# A nanobody against a cofactor biosynthesis domain protein

The surface covered by this nanobody comprised a loop bearing a tryptophan, an adjoining pair of strands, and a helix with both acidic and aliphatic side chains. It belonged to a dinitrogenase iron-molybdenum cofactor biosynthesis domain-containing protein from Campylobacterota. All structures and binding effects described here were predicted by computation, and none was measured.

Target sequence: MKIIITSDGEWMNSKFCPHFEECKYIILYDTKTKEYSSMKSPAYQTKDKNKLISFLKAIFMKNIITGKDIDDKYFKIYIPQKKEATIEEVLIEFLESLNI

Starting nanobody: QVQLVESGGGLVQAGGSLRLSCAASGYTFGIREMGWYRQAPGKERELVAGIGLILDSFYYADSVKGRFTISRDNAKNTVYLQMNSLKPEDTAVYYCAANKPGDGPFDYWGQGTQVTVSS

Computed backbone of the complex, before any changes:
Amino acid sequence: MKIIITSDGEWMNSKFCPHFEECKYIILYDTKTKEYSSMKSPAYQTKDKNKLISFLKAIFMKNIITGKDIDDKYFKIYIPQKKEATIEEVLIEFLESLNI
Amino acid sequence: QVQLVESGGGLVQAGGSLRLSCAASGYTFGIREMGWYRQAPGKERELVAGIGLILDSFYYADSVKGRFTISRDNAKNTVYLQMNSLKPEDTAVYYCAANKPGDGPFDYWGQGTQVTVSS
């Protein structure tokens, strides 16, 4: 499973960003390989959520951890209960909710 | 106080392998991630590989993917970097680094170990 997390920084110890179109970075985590990567969000400069939505669809990313629902049936949105958290912490919460 | 001690550096011919070790000691509570940086002469220090200590998570720079493997032994508070198919461009001082939660760069650093790859 590949998971996208909206983030303020590039690392697992970075702060989770609950604001989909305002995040500076997105982090991709692969539960099979347990590898992660990061990139600047396509939406950051313009605050245009459609740029990030289009990018994620182009790379076939469906599972998103962010602060609220995007109102798009393509995505499966997970909203962490603890939003003042690191990327690692919101990932752990999500993975525990899937019992994996 | 956290101390990080690297070992395993040396001279190797291109195509060869080395394994670096980094042992963490002192007050290690709250360390969440460890990694390997390298710095070649006249270049900026770059993150080569990173490993999460709580959640299994791995980072690799594009220049080392498929050649380098980071691993950990939590019982020994030790992180390893297996470096295969070494190239002269991998010549650098390799630093072990560790962090606690935050947005900043790594907070704790080893003294570094020299890796030299001859052609």

Residues are numbered sequentially along each chain, without an antibody numbering scheme. At the start, the binder's CDR2 paired backbones with target Lys34 and Tyr36 and reached the helix at Glu88, while CDR3 lay against target Asn13. Each mutant was made from, and compared with, the best design so far, called the reference.

## 1. D56N and D103Q

Binder Asp56 in CDR2 formed a salt bridge with target Lys34, and Asp103 in CDR3 packed on target Lys15, close to the like-charged Asp8. With both changed to amides, predicted affinity fell. No reliable pose emerged; losing the salt bridge may have outweighed any relief of repulsion.

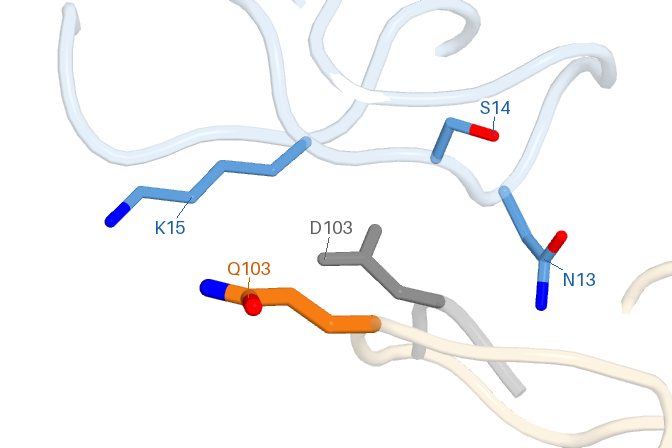
D103Q beside target Asn13, Ser14 and Lys15, with the old side chain gray, the new one orange and target residues blue. The close-ups each come from a single predicted structure, whose polar contacts are dashed; only those that persist from model to model count as bonds in the text.

## 2. Y59R and G104D

Binder Tyr59 in CDR2 packed on target Trp11 and Tyr36, while Gly104 in CDR3 grazed Asn13. The mutant was predicted to bind more tightly and became the reference. Arg59 kept the aromatic contacts, adding a salt bridge to target Glu10 and hydrogen bonds to its backbone and to Ser38. Asp104 packed on Trp11 and hydrogen-bonded to Ser14. Either could have supplied the gain.

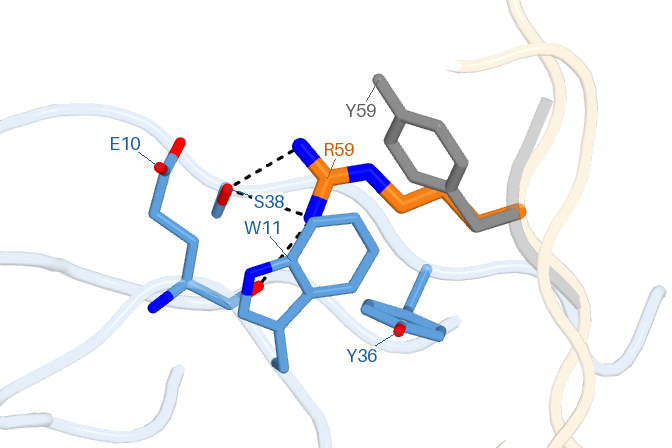
Y59R with target Glu10, Trp11, Tyr36 and Ser38.

## 3. G50R and I54R

In the binder's CDR2, Gly50 had no lasting contact and Ile54 packed on target Glu88. The double arginine mutant scored above the reference in the predictions and replaced it. Arg50 lay on target Trp11, whereas Arg54 only brushed Glu88 and Ile92. Arginine suits both aromatic faces and acidic surfaces, but the two contributions were not separated.

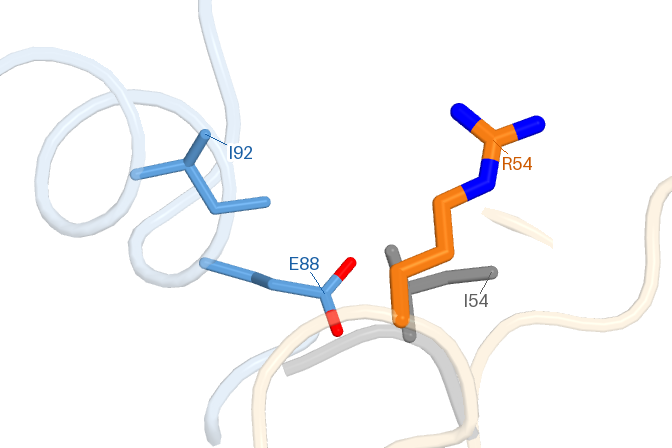
I54R near target Glu88 and Ile92.

## 4. E33R and S57T

Binder Glu33 in CDR1 hydrogen-bonded to target Tyr36, and Ser57 in CDR2 packed on Met12 and Tyr36. Predicted affinity fell sharply, and the mutant could not be placed with confidence. Charge reversal, an added branch in a close-fitting spot, or both may have been responsible.

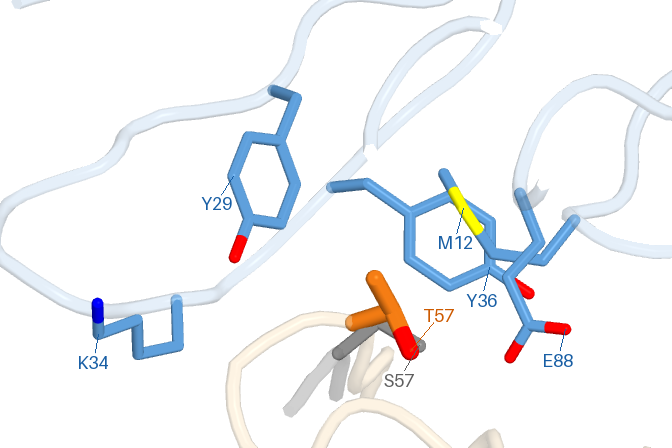
S57T, laid onto the earlier design's pose, with target Met12, Tyr29, Lys34, Tyr36 and Glu88.

## 5. D56N and D104K

Binder Asp56 packed on target Lys34 and bonded to Tyr29 through its backbone; Asp104 rested on Trp11. The mutant was expected to be a much weaker binder. Asn56 hardly reached Lys34, and Lys104 merely skimmed Asn13. Contacts gained elsewhere apparently did not compensate for the two aspartates.

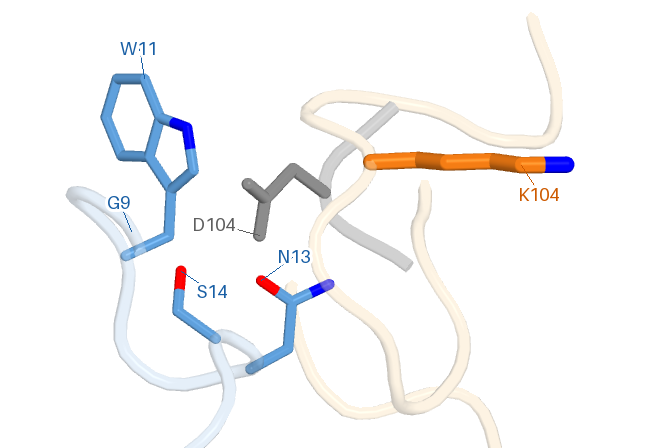
D104K with target Gly9, Trp11, Asn13 and Ser14.

## 6. R50Y and G52L

Binder Arg50 packed on target Trp11, and Gly52, also in CDR2, lightly touched Glu88. The mutant was predicted to bind far more weakly and had no dependable pose. The arginine may have been missed, or leucine may have crowded the space that glycine left open.

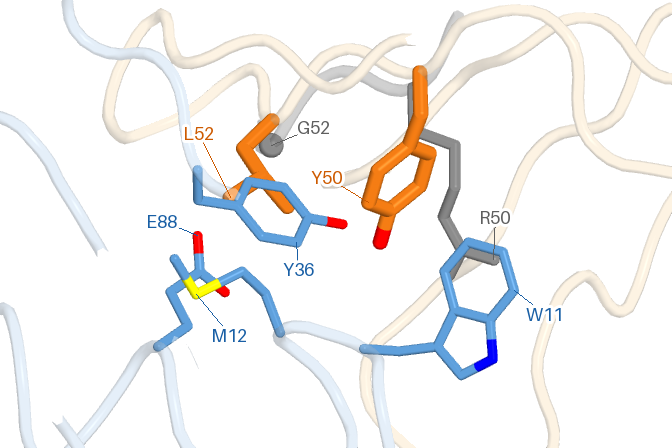
R50Y and G52L with target Trp11, Met12, Tyr36 and Glu88.

## 7. G102S

Binder Gly102 in CDR3 made glancing contact with target Asn13 and Thr86. With serine there, predicted affinity was essentially unchanged, and the reference stood. Ser102 found no steady partner. Binder Lys100 lost its backbone bond to Asn13 while Arg54 gained a salt bridge to Glu88, changes that perhaps cancelled.

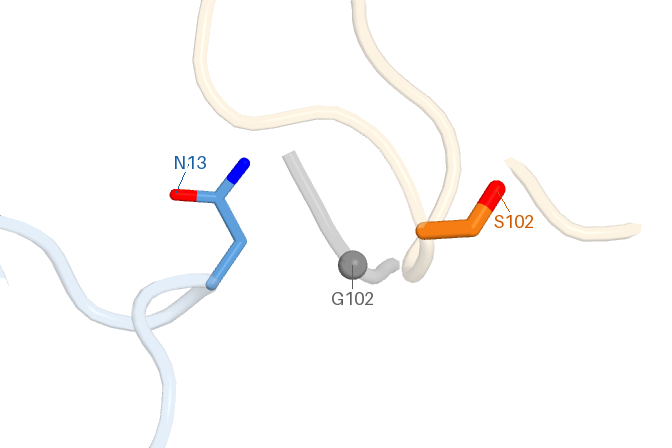
G102S beside target Asn13.

## 8. N99Y

Binder Asn99 in CDR3 only grazed target Asn13. Predicted affinity rose with tyrosine, and the mutation was carried forward. Tyr99 touched Asn13 just as lightly, but binder Arg50 gained a hydrogen bond to that residue. The benefit may have been indirect, with the ring helping to position its neighbours.

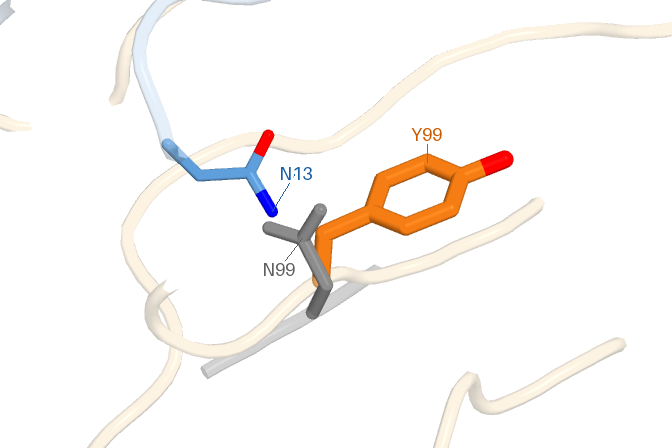
N99Y beside target Asn13.

## 9. S57A

Binder Ser57 sat against target Met12 and Tyr36. The alanine mutant was expected to be a stronger binder and became the reference. Ala57 packed on Tyr29 as well, and binder Glu33 gained hydrogen bonds to the backbone of Met12 and Asn13. A methyl group probably suited this largely nonpolar niche better than a hydroxyl.

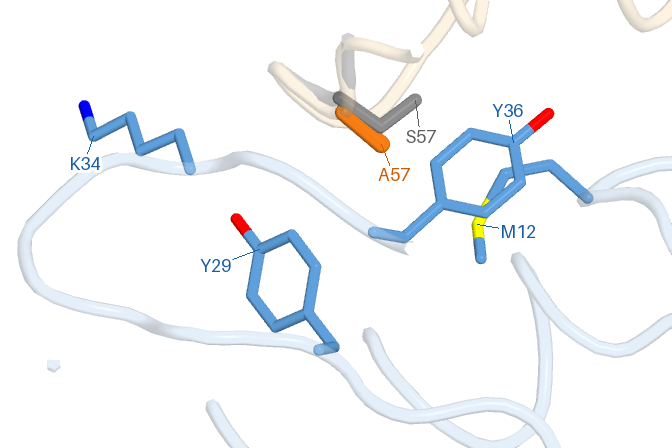
S57A with target Met12, Tyr29, Lys34 and Tyr36.

## 10. E33R

Binder Glu33 now hydrogen-bonded to target Tyr36 and the backbone of Met12 and Asn13. Arginine alone made predicted affinity fall steeply, leaving no trustworthy pose. A longer, positive hydrogen-bond donor presumably could not replace the carboxylate. This mutation could also have accounted for the result of mutant 4.

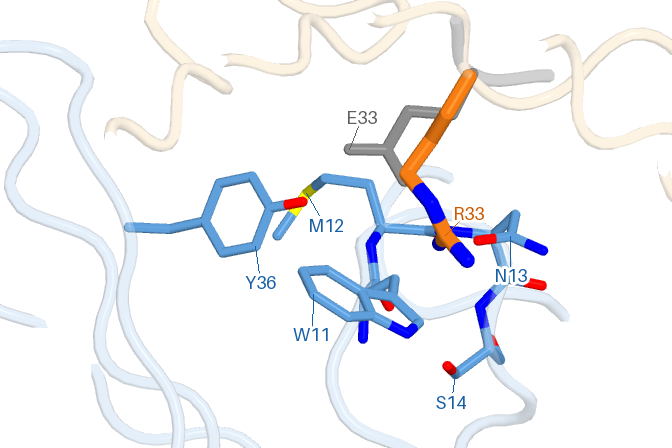
E33R, laid onto the earlier design's pose, with target Trp11, Met12, Asn13, Ser14 and Tyr36.

## 11. R32L and R59Y

Binder Arg32 in CDR1 brushed target Asn13, Glu88 and Glu89; Arg59 hydrogen-bonded to Glu10 and Ser38 and packed on Trp11, Tyr36 and Ser37. The mutant scored far below the reference in the predictions. Leu32 had no stable contact, and Tyr59 kept only the aromatic packing. Lost polar contacts, including some made by binder Glu33, probably contributed.

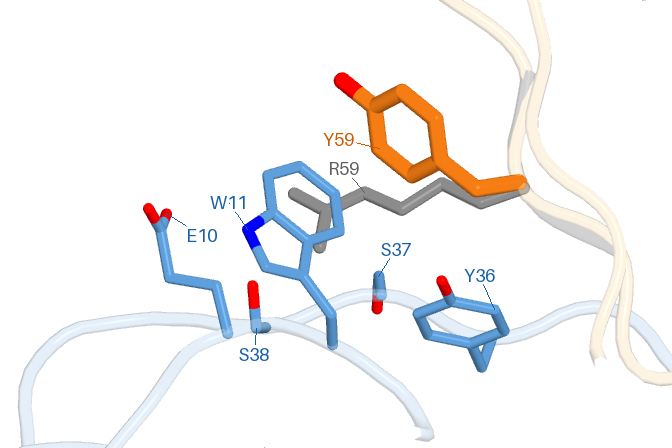
R59Y with target Glu10, Trp11, Tyr36, Ser37 and Ser38.

## 12. E33L and R50L

Binder Glu33 and Arg50 both hydrogen-bonded to target Asn13, and Arg50 also covered Trp11. The double leucine mutant was predicted to bind much more weakly, with no convincing pose. Leucine side chains cannot hydrogen-bond, which likely left the target loop without its polar partners.

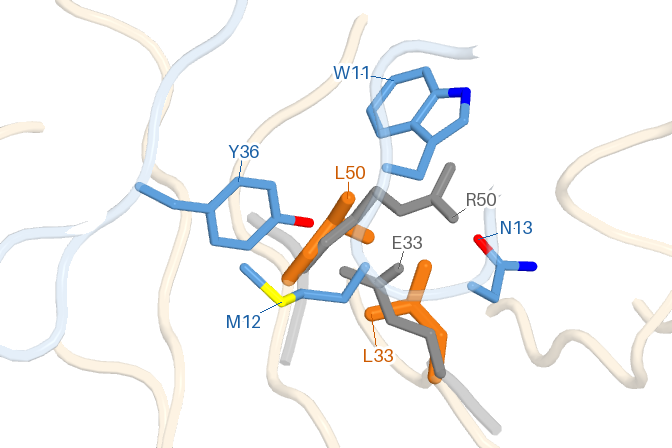
E33L and R50L with target Trp11, Met12, Asn13 and Tyr36.

## 13. L53F

Binder Leu53 in CDR2 bonded to target Glu88 through its backbone. Phenylalanine brought a large fall in predicted affinity. The backbone bond survived, but binder Arg54 lost its packing on Glu88 and its salt bridge to Glu89, suggesting that the ring disturbed the loop's fit against the helix.

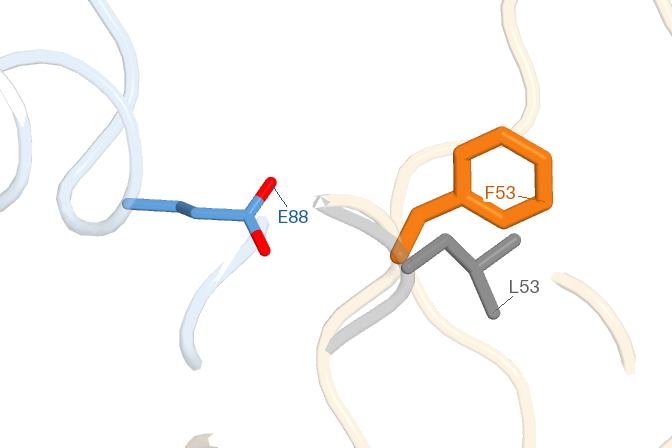
L53F beside target Glu88.

## 14. L55S and D103F

Binder Leu55 in CDR2 nestled among target Tyr29, Glu88, Leu91, Ile92 and Leu95, whereas Asp103 skimmed Asp8, Gly9 and Ser14. The mutant was expected to be a weaker binder. Phe103 packed on target Lys15, but Ser55 only grazed Lys34. Vacating the hydrophobic patch was the likelier cost.

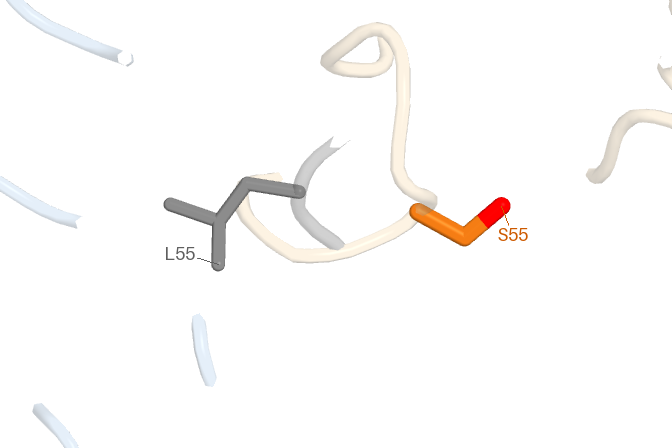
L55S, with the old binder laid onto the new pose and no target residue close enough to be drawn.

## 15. R50V and L55H

Binder Arg50 engaged target Trp11 and Asn13, and Leu55 lay between Tyr29 and the helix. Predicted affinity fell markedly. Val50 scarcely reached Trp11 and Tyr36, and His55 retained only Ile92 and Leu95. Valine was probably too short, and histidine too flat and polar, though neither was tested alone.

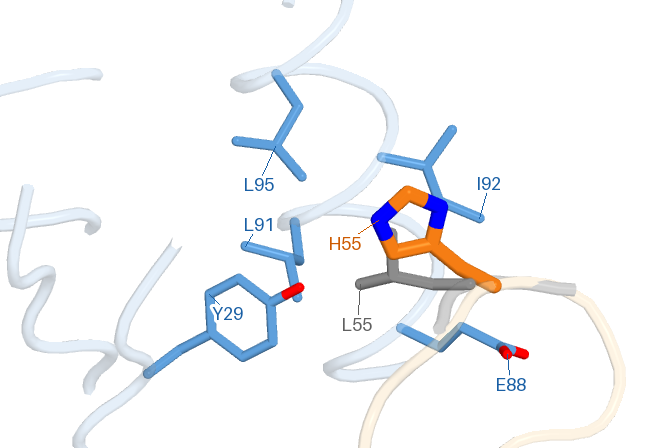
L55H with target Tyr29, Glu88, Leu91, Ile92 and Leu95.

## 16. L53Y and F58G

Binder Leu53 made its backbone bond to target Glu88; Phe58 in CDR2 paired with the backbone of Lys34 and Tyr36 and packed on Lys34. The mutant was predicted to bind far more weakly. These backbone bonds persisted, but Gly58 offered no packing. Binder Arg54 again lost its salt bridge to Glu89, so a ring at 53 may have been partly responsible.

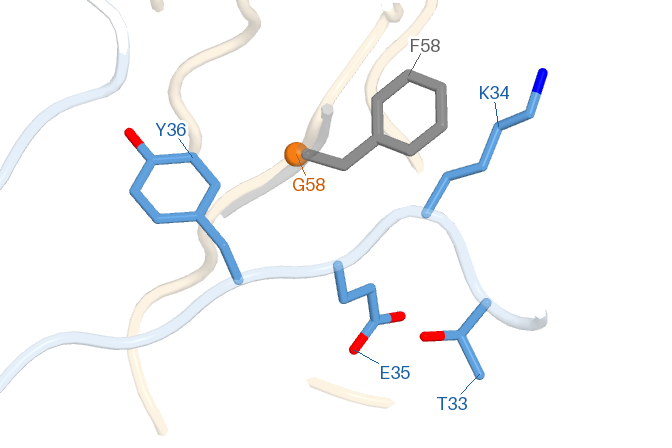
F58G with target Thr33, Lys34, Glu35 and Tyr36.

## 17. R59M and G102L

Binder Arg59 hydrogen-bonded to target Glu10 and Ser38, and Gly102 made backbone bonds to Asn13. The mutant's predicted binding scored below the reference. Met59 still packed on Trp11 and Tyr36, and Leu102 met Ser14 and Lys15, but both positions lost their hydrogen bonds, for which packing seemed a poor substitute.

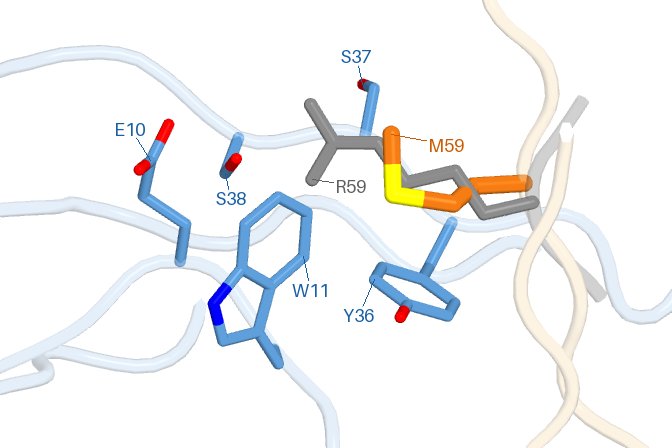
R59M with target Glu10, Trp11, Tyr36, Ser37 and Ser38.

## 18. R50Y and K100H

Binder Arg50 lay on target Trp11 and hydrogen-bonded to Asn13, which also bonded to the backbone of Lys100 in CDR3. The mutant was expected to be a far weaker binder, and its pose was uncertain. Every replacement of Arg50 had accompanied a large predicted loss, although always alongside a second mutation.

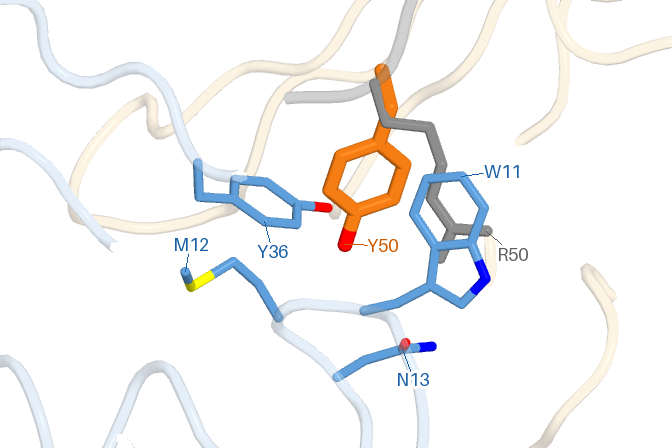
R50Y with target Trp11, Met12, Asn13 and Tyr36.

## What the predictions favored

The best design was mutant 9, carrying G50R, I54R, S57A, Y59R, N99Y and G104D. It was predicted to bind far more tightly than the starting nanobody, with a confidently modelled interface.

Final nanobody: QVQLVESGGGLVQAGGSLRLSCAASGYTFGIREMGWYRQAPGKERELVARIGLRLDAFRYADSVKGRFTISRDNAKNTVYLQMNSLKPEDTAVYYCAAYKPGDDPFDYWGQGTQVTVSS

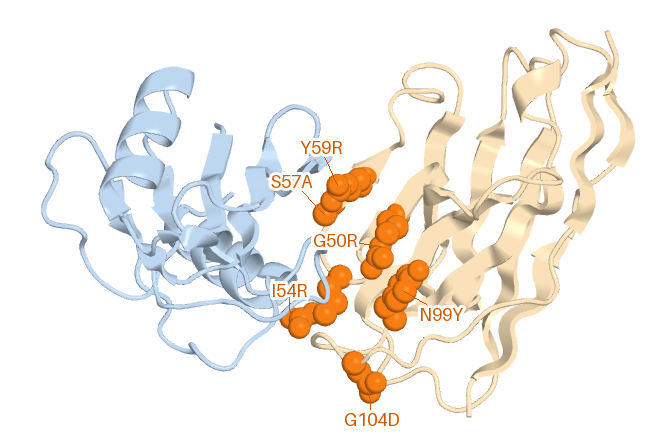
The final complex, with the target pale blue, the binder pale orange and side chains that differ from the start as orange spheres.

Around the target loop from Glu10 to Asn13, the predictions favored binder side chains that both packed and hydrogen-bonded: glutamate at 33 and arginine at 50 and 59. Tyrosine outperformed asparagine at 99, and the backbone at 100 and 102 held target Asn13.

Along the target strands and helix, they favored leucine at binder position 55 for the hydrophobic patch, a small nonpolar alanine at 57, and backbone pairing at 58. Arg54 and Asp56 complemented target Glu89 and Lys34, though their individual worth was not isolated.

The clearest things to avoid were arginine at 33 and phenylalanine at 53. Paired mutations also argued, less directly, against polar residues at 55, asparagine at 56, and replacing the arginine at 50 or 59.